The target is a DUF3081 domain-containing protein from unclassified Oleiphilus.

Target sequence: MENRIEVRKLLLAAEKVRQHGEQKSGRYFYSGLTLEMSFDGYTFVLSTPKASISVFFHNKFQANYRNNIELEELYDLACKIAKTDAA

Starting nanobody, numbered sequentially along the chain: DVQLVESGGGVVQPGGSLRLSCVASGYSISDFVMGWYRQAPGKEREKVAHIAKFDITGYADSAKGRFTISRDESKNTVYLQMNSLRPEDTAAYYCRAEGFFSPDSYWGQGTLVTVSS

The two are predicted to dock like this:
Amino acid sequence: MENRIEVRKLLLAAEKVRQHGEQKSGRYFYSGLTLEMSFDGYTFVLSTPKASISVFFHNKFQANYRNNIELEELYDLACKIAKTDAA
Amino acid sequence: DVQLVESGGGVVQPGGSLRLSCVASGYSISDFVMGWYRQAPGKEREKVAHIAKFDITGYADSAKGRFTISRDESKNTVYLQMNSLRPEDTAAYYCRAEGFFSPDSYWGQGTLVTVSS
Repeated sequence: MENRIEVRKLLLAAEKVRQHGEQKSGRYFYSGLTLEMSFDGYTFVLSTPKASISVFFHNKFQANYRNNIELEELYDLACKIAKTDAA
Repeated sequence: DVQLVESGGGVVQPGGSLRLSCVASGYSISDFVMGWYRQAPGKEREKVAHIAKFDITGYADSAKGRFTISRDESKNTVYLQMNSLRPEDTAAYYCRAEGFFSPDSYWGQGTLVTVSS
């Protein structure tokens, strides 16, 4: 599962969440996806209640999940949001 | 590969201002975290400012409130506006591009800033 994750798609999803999401306590929430950006802008975290993906500099990431289904749900949601034209 | 060319350095009196420019070629600056670093004689190179994803900026304590990093993607250029310059700001200033989607990092050749009476 992790071999299919594309950091560029995660960044696109994060941009949509920041653009359209509700901001609460330094986090952005949109359509079930939560975005947290580092203070310096080098990293960000996308999460659902069940899984998270921390995106690092140099096309790297670290996923935290119990099983592949939870990671797939997060990534599929991110890809859906990345394609959203929520004007 | 990314090529970075800095300009705008020079000699200025204390309290003066300079605007540094860094023109990138080869790749879009939007794929990088862009930064300004400086190295004074006898000192180690240090970060001054960066502009990262989501236009999030960061500054060294010595630069806060006086320097502003910005970028113009249409010109593929990063700027450092330096105000209220002090003699301790005298250094060679270097532009850096750090790849977000690759491990590559690139440096410009530097531009000299001298702040003296």

All structures here are models, and every statement about binding is a prediction computed from them rather than a measurement.

The first mutant, E98V, replaces a CDR3 glutamate that hydrogen-bonds to target Tyr42 and rests against target Phe57. The mutation is predicted to leave the binder holding the target less tightly, so the starting design remains the running best. The mutant cannot be placed reliably on the target. Valine's inability to form a side-chain hydrogen bond is therefore only a tentative explanation.

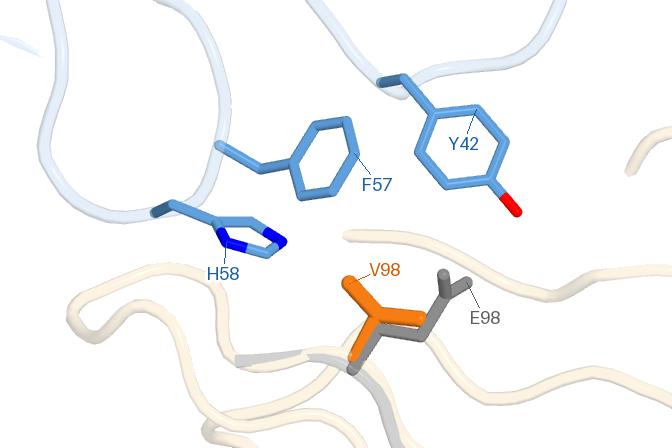
E98V beside target Tyr42, Phe57 and His58, with the old side chain in gray, the new one in orange and target residues in blue. Only one of the repeated predictions is pictured each time, with dashes for its possible hydrogen bonds; a bond that most other predictions lack is treated as absent in the text.

P103E changes a CDR3 proline that only grazes target His58. Against the running best, the predicted advantage goes to the mutant, and P103E is carried forward. Glu103 lies against target His58 and forms a salt bridge with target Lys60. Elsewhere, binder Phe100 reaches target Val7 and Leu11, while binder Glu98 loses its hydrogen bond. The gain may come from the charge pair or from freeing the loop of proline's backbone constraint.

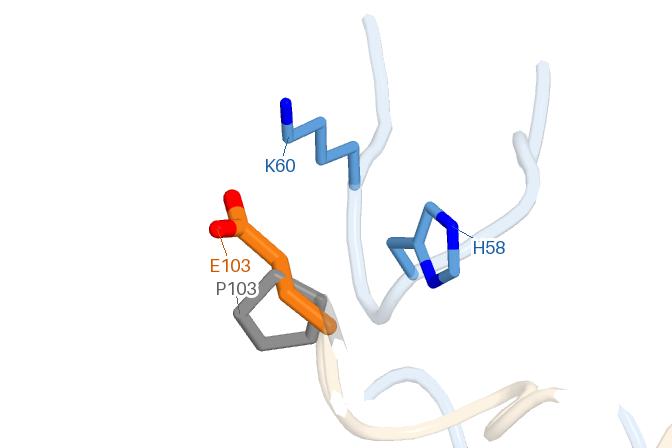
P103E with target His58 and Lys60.

K53Y replaces a CDR2 lysine that touches target Leu11 and shares a backbone hydrogen bond with target Gly41. With this mutation in the binder, predicted affinity rises sharply, and K53Y joins P103E in the running best. Tyr53 keeps both interactions, adds packing against target Gly41, Tyr42, Phe44 and Phe56, and hydrogen-bonds to the backbone of Phe56. This largely nonpolar site probably suits an aromatic ring with a polar tip better than a flexible, charged chain.

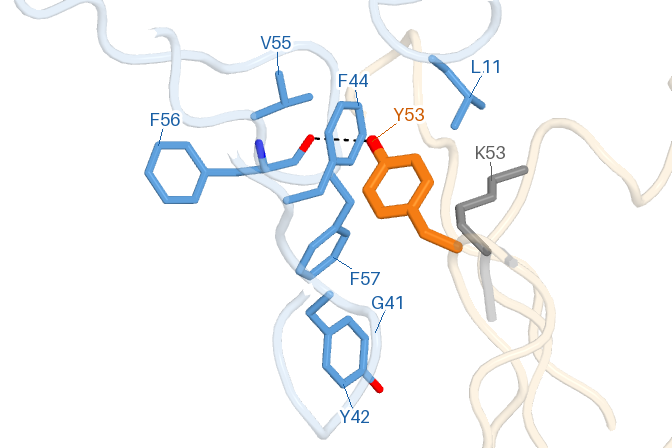
K53Y among target Leu11, Gly41, Tyr42, Phe44 and Phe56.

F101L alters a CDR3 phenylalanine that lies across Val7, Arg8 and Leu11 on a target helix. The resulting interface is predicted to be far less stable, and the mutation is dropped. Leu101 touches the same residues, but binder Asp31 loses its salt bridge to target Arg8, and binder Tyr53 loses its hold on target Gly41. The smaller side chain may reach the helix only by shifting the binder.

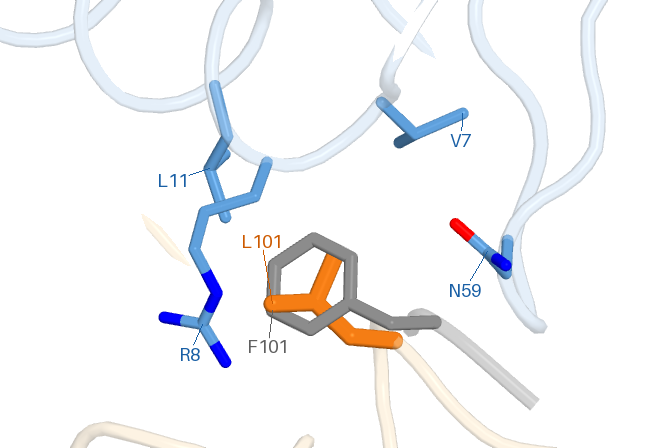
F101L with target Val7, Arg8, Leu11 and Asn59.

F54L changes a CDR2 phenylalanine seated between the target's helical residues Leu11, Ala14, Glu15 and Arg18 and its strand residues Leu35, Met37 and Phe44. The mutant is expected to bind less tightly, so Phe54 stays. Leu54 retains most of these neighbors and its backbone hydrogen-bonds to target Arg18, but it no longer reaches target Phe44. Leucine probably fills the pocket less completely.

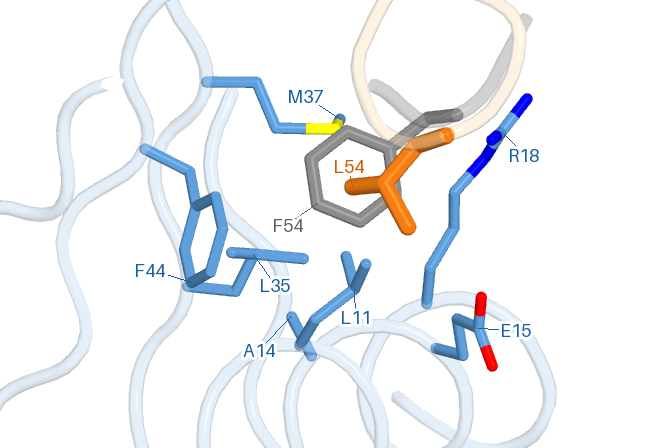
F54L among target Leu11, Ala14, Glu15, Arg18, Leu35, Met37 and Phe44.

I56V shortens a CDR2 isoleucine that contacts target Met37, Asp40 and Gly41. In predicted binding, the running best has the advantage and is retained. Val56 still meets target Asp40 and Gly41 but falls short of Met37, which suggests that isoleucine's extra carbon supplies useful hydrophobic contact with the methionine.

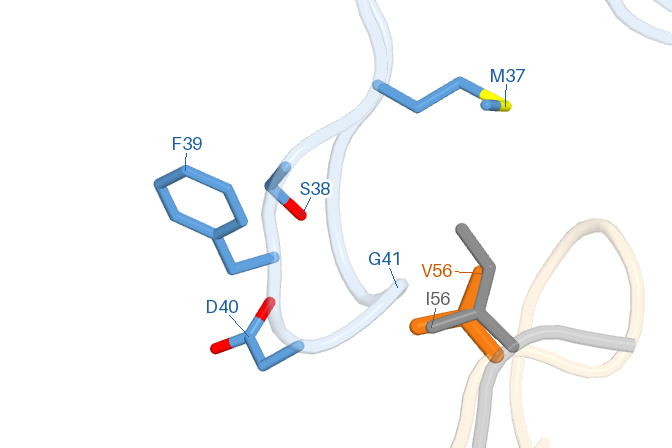
I56V beside the target segment from Met37 to Gly41.

A52V enlarges a CDR2 alanine that sits against target Gly41. When valine is introduced, predicted affinity falls steeply, and Ala52 is kept. Val52 still touches that glycine, but neighboring binder Tyr53 loses its hydrogen bonds to the target backbone at Gly41 and Phe56, along with its contact with target Tyr42. The branched side chain probably wedges CDR2 away from the target loop.

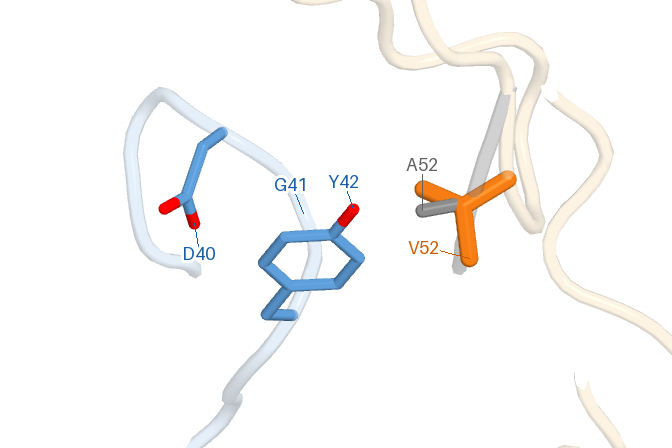
A52V with target Asp40, Gly41 and Tyr42.

F101S puts a small polar residue in place of the binder ring that covers target Val7, Arg8 and Leu11. The modeled interface is much less stable afterward, and the running best is unchanged. Ser101 makes no persistent target contact, and binder Gly99 and Ser102 lose their backbone hydrogen bonds to target His58. The ring may thus both cover the helix and steady the surrounding CDR3 backbone.

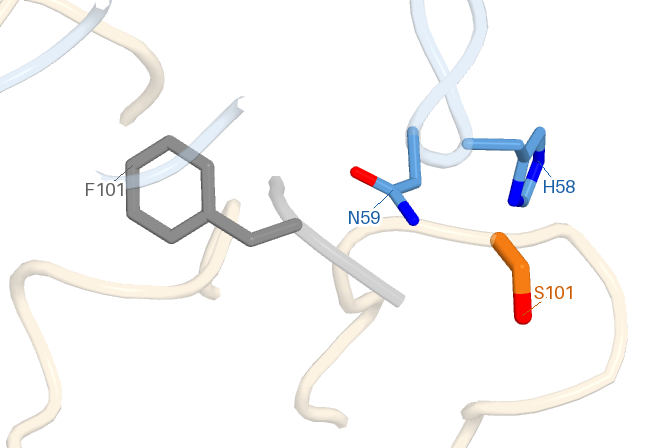
F101S near target His58 and Asn59, with the old binder laid onto the new pose.

F101H exchanges the same phenylalanine, with its contacts along the target helix, for a smaller and more polar ring. This is predicted to leave the binder far more weakly bound, and the mutation is not adopted. The model gives no dependable arrangement of the complex, so contacts cannot explain the result. Histidine may be too polar or too small for the surface around target Val7 and Leu11.

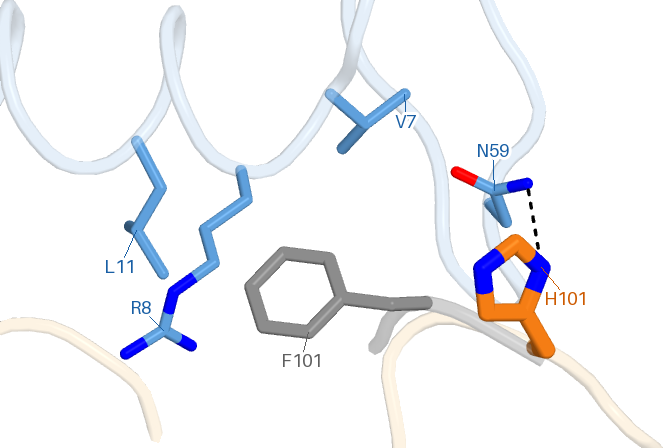
F101H with target Val7, Arg8, Leu11 and Asn59.

F101I places a branched aliphatic residue where binder Phe101 meets target Val7, Arg8 and Leu11. The computed comparison strongly favors the running best, which stands. Ile101 touches target Val7 and Arg8 and makes a backbone hydrogen bond to target Asn59, but misses Leu11. As with leucine, binder Asp31 loses its salt bridge and binder Tyr53 parts from target Gly41. Together, these substitutions suggest that the site needs a side chain that is at once large, flat and nonpolar.

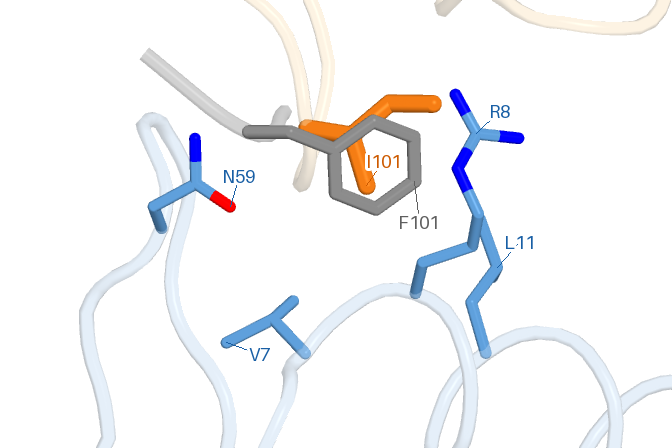
F101I with target Val7, Arg8, Leu11 and Asn59.

G99L adds a side chain to a CDR3 glycine whose backbone hydrogen-bonds to target His58. With leucine in place, predicted affinity drops sharply, so Gly99 remains. Leu99 merely brushes target Phe57 and His58, and the hydrogen bonding is gone, as are the salt bridge from binder Asp31 and the contact of binder Tyr53 with target Gly41. Glycine probably permits a close approach or backbone shape that leucine cannot match.

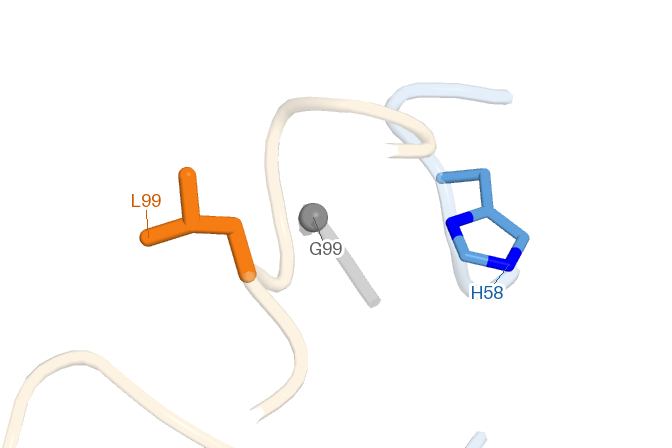
G99L beside target His58.

V33I lengthens a CDR1 valine that rests against target Tyr42 and Phe57. The interface is predicted to be more stable, and V33I is carried forward with K53Y and P103E. Ile33 contacts the same aromatic residues, while target Tyr42 gains a hydrogen bond with binder His50 and a contact with binder Ala52. The added carbon plausibly fills spare room and settles the tyrosine against CDR2.

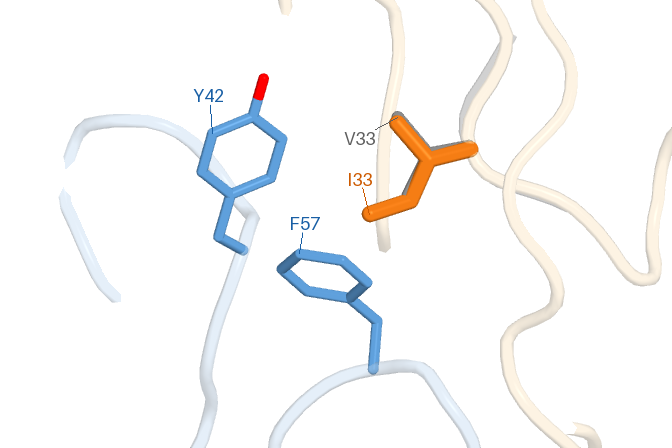
V33I with target Tyr42 and Phe57.

A52L replaces the CDR2 alanine, which now touches both Gly41 and Tyr42 of the target. The mutant is expected to bind much less tightly and is set aside. Leu52 keeps both contacts, but target Tyr42 loses its hydrogen bond with binder His50 and its contact with binder Tyr53. The backbone pairing of Tyr53 with target Gly41 also gives way to a different hydrogen bond. As with valine, added bulk appears to displace the neighbors.

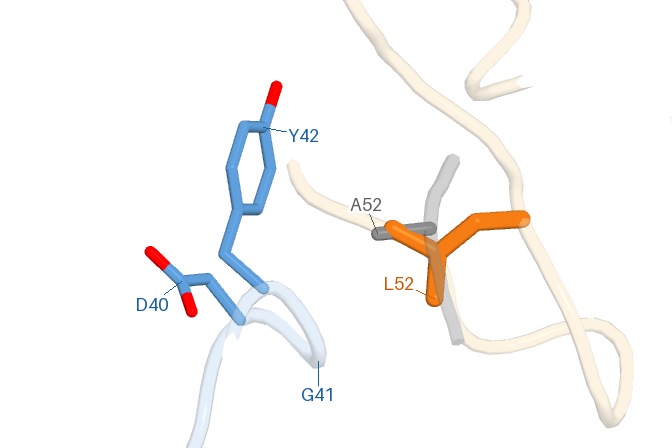
A52L with target Asp40, Gly41 and Tyr42.

A52F puts an aromatic ring in place of the same alanine next to target Gly41 and Tyr42. The running best holds a large advantage in predicted binding and is kept. The mutant's placement is too uncertain for its contacts to be read, although crowding would fit the results for valine and leucine at this position.

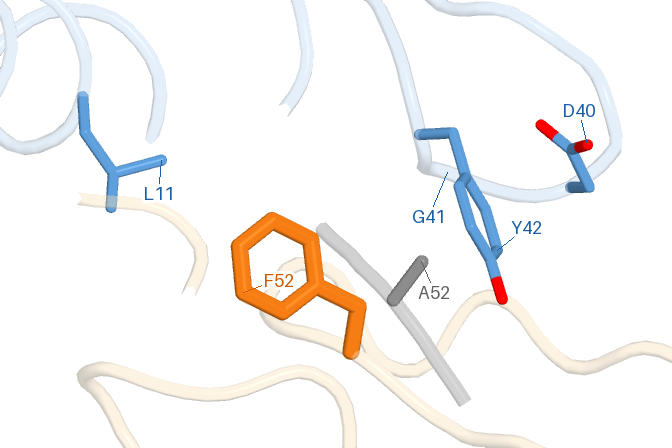
A52F with target Leu11, Asp40, Gly41 and Tyr42.

S102T adds a methyl group to a CDR3 serine whose backbone hydrogen-bonds to target His58. Predicted affinity holds about level when threonine is introduced, and the running best keeps Ser102. Thr102 only skims target His58 and Asn59, but binder Ser105 gains a hydrogen bond to that histidine. The new bond may offset the lost one.

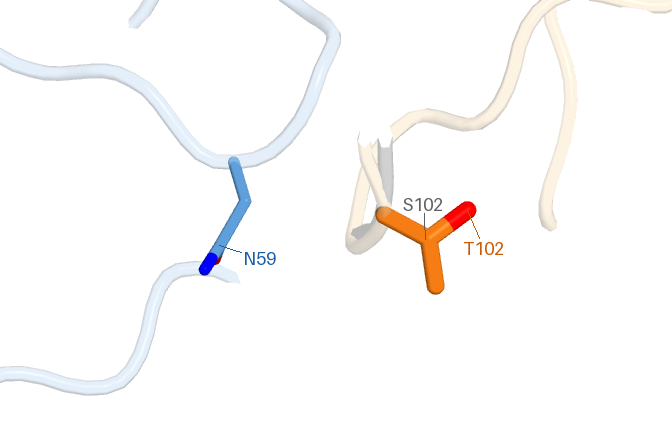
S102T beside target Asn59.

S102N gives an amide side chain to the same binder position, where serine bonds through its backbone to target His58. The computed interface is far less stable, and the mutation is discarded. Asn102 preserves the backbone hydrogen bond, and binder Glu103 regains a salt bridge to target Lys60 that is absent from the running best's model. These contacts do not account for the loss.

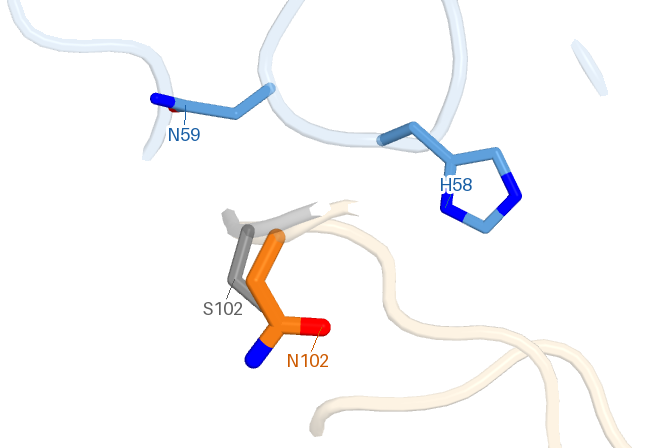
S102N with target His58 and Asn59.

F54W enlarges the CDR2 ring enclosed by target Leu11, Ala14, Glu15, Arg18, Met37 and Phe44. The mutation is predicted to loosen binding greatly, so Phe54 is retained. Trp54 touches all the same residues, but binder His50 loses its hydrogen bond to target Tyr42, binder Ala52 loses contact with that tyrosine, and binder Tyr53 loses its backbone pairing with target Gly41. Tryptophan seems to overfill the pocket that leucine underfills, moving the rest of CDR2.

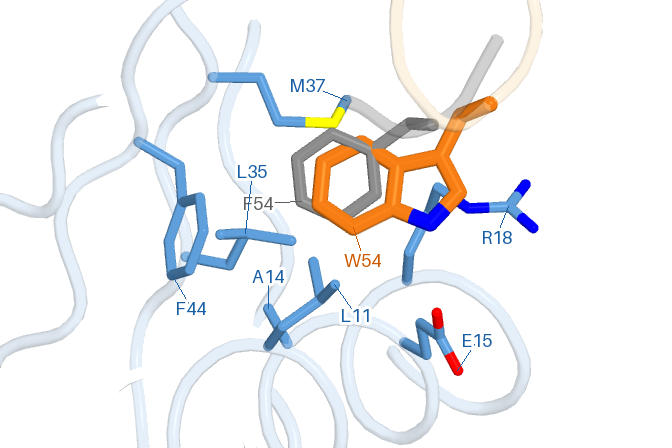
F54W among target Leu11, Ala14, Glu15, Arg18, Leu35, Met37 and Phe44.

Y53L replaces the CDR2 tyrosine that contacts target Leu11, Gly41, Tyr42, Phe44 and Phe56 and hydrogen-bonds to the target backbone. Predicted binding favors the running best by a wide margin, and Tyr53 stays. Leu53 still meets target Leu11, Gly41 and Phe44 and keeps the backbone pairing, but reaches neither Tyr42 nor Phe56. Binder His50 and Ala52 also lose interactions with target Tyr42. Hydrophobicity alone appears insufficient, although neither leucine nor lysine separates the value of tyrosine's ring from that of its hydroxyl.

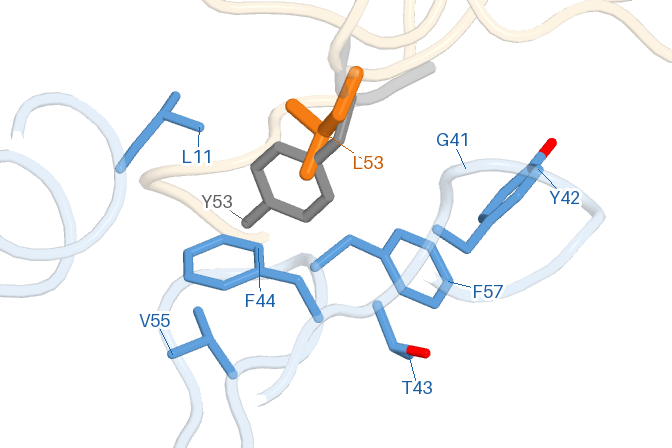
Y53L among target Leu11, Gly41, Tyr42, Phe44, Val55 and Phe57.

The best design overall combines V33I, K53Y and P103E. It is predicted to bind far better than the starting nanobody, and its interface is modeled with confidence.

Final sequence: DVQLVESGGGVVQPGGSLRLSCVASGYSISDFIMGWYRQAPGKEREKVAHIAYFDITGYADSAKGRFTISRDESKNTVYLQMNSLRPEDTAAYYCRAEGFFSEDSYWGQGTLVTVSS

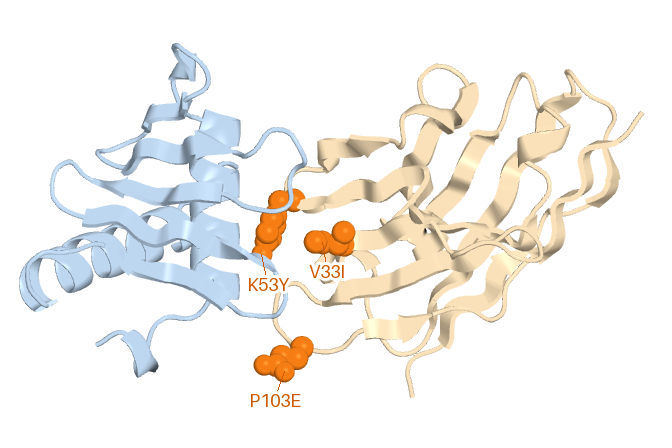
The whole final complex, with the target in pale blue, the binder in pale orange and the side chains from V33I, K53Y and P103E as orange spheres.

The predictions favor a binder built around three aromatic residues. Tyr53 spans target Leu11, Tyr42 and Phe44 and hydrogen-bonds to the target backbone. Phe54 fits between the target's helix and strands, where both leucine and tryptophan fare worse. Phe101 covers target Val7, Arg8 and Leu11, and no replacement tested comes close. Around this core, isoleucine is preferred to valine at binder position 33, against target Tyr42 and Phe57, and at position 56, against target Met37.

Where the chains approach closely, the models favor small binder residues: Ala52 beside target Gly41, and Gly99 bonded to target His58. Glutamate is preferred to valine at binder position 98 and to proline at 103, although the Glu103 salt bridge does not persist in the final model. Position 102 accepts serine or threonine but not asparagine. The main changes to avoid are added bulk at binder positions 52, 54 and 99 and loss of any core aromatic ring. Even a mutation that keeps its own contacts can weaken predicted binding, apparently by disturbing the hydrogen bonds around target Gly41 and Tyr42.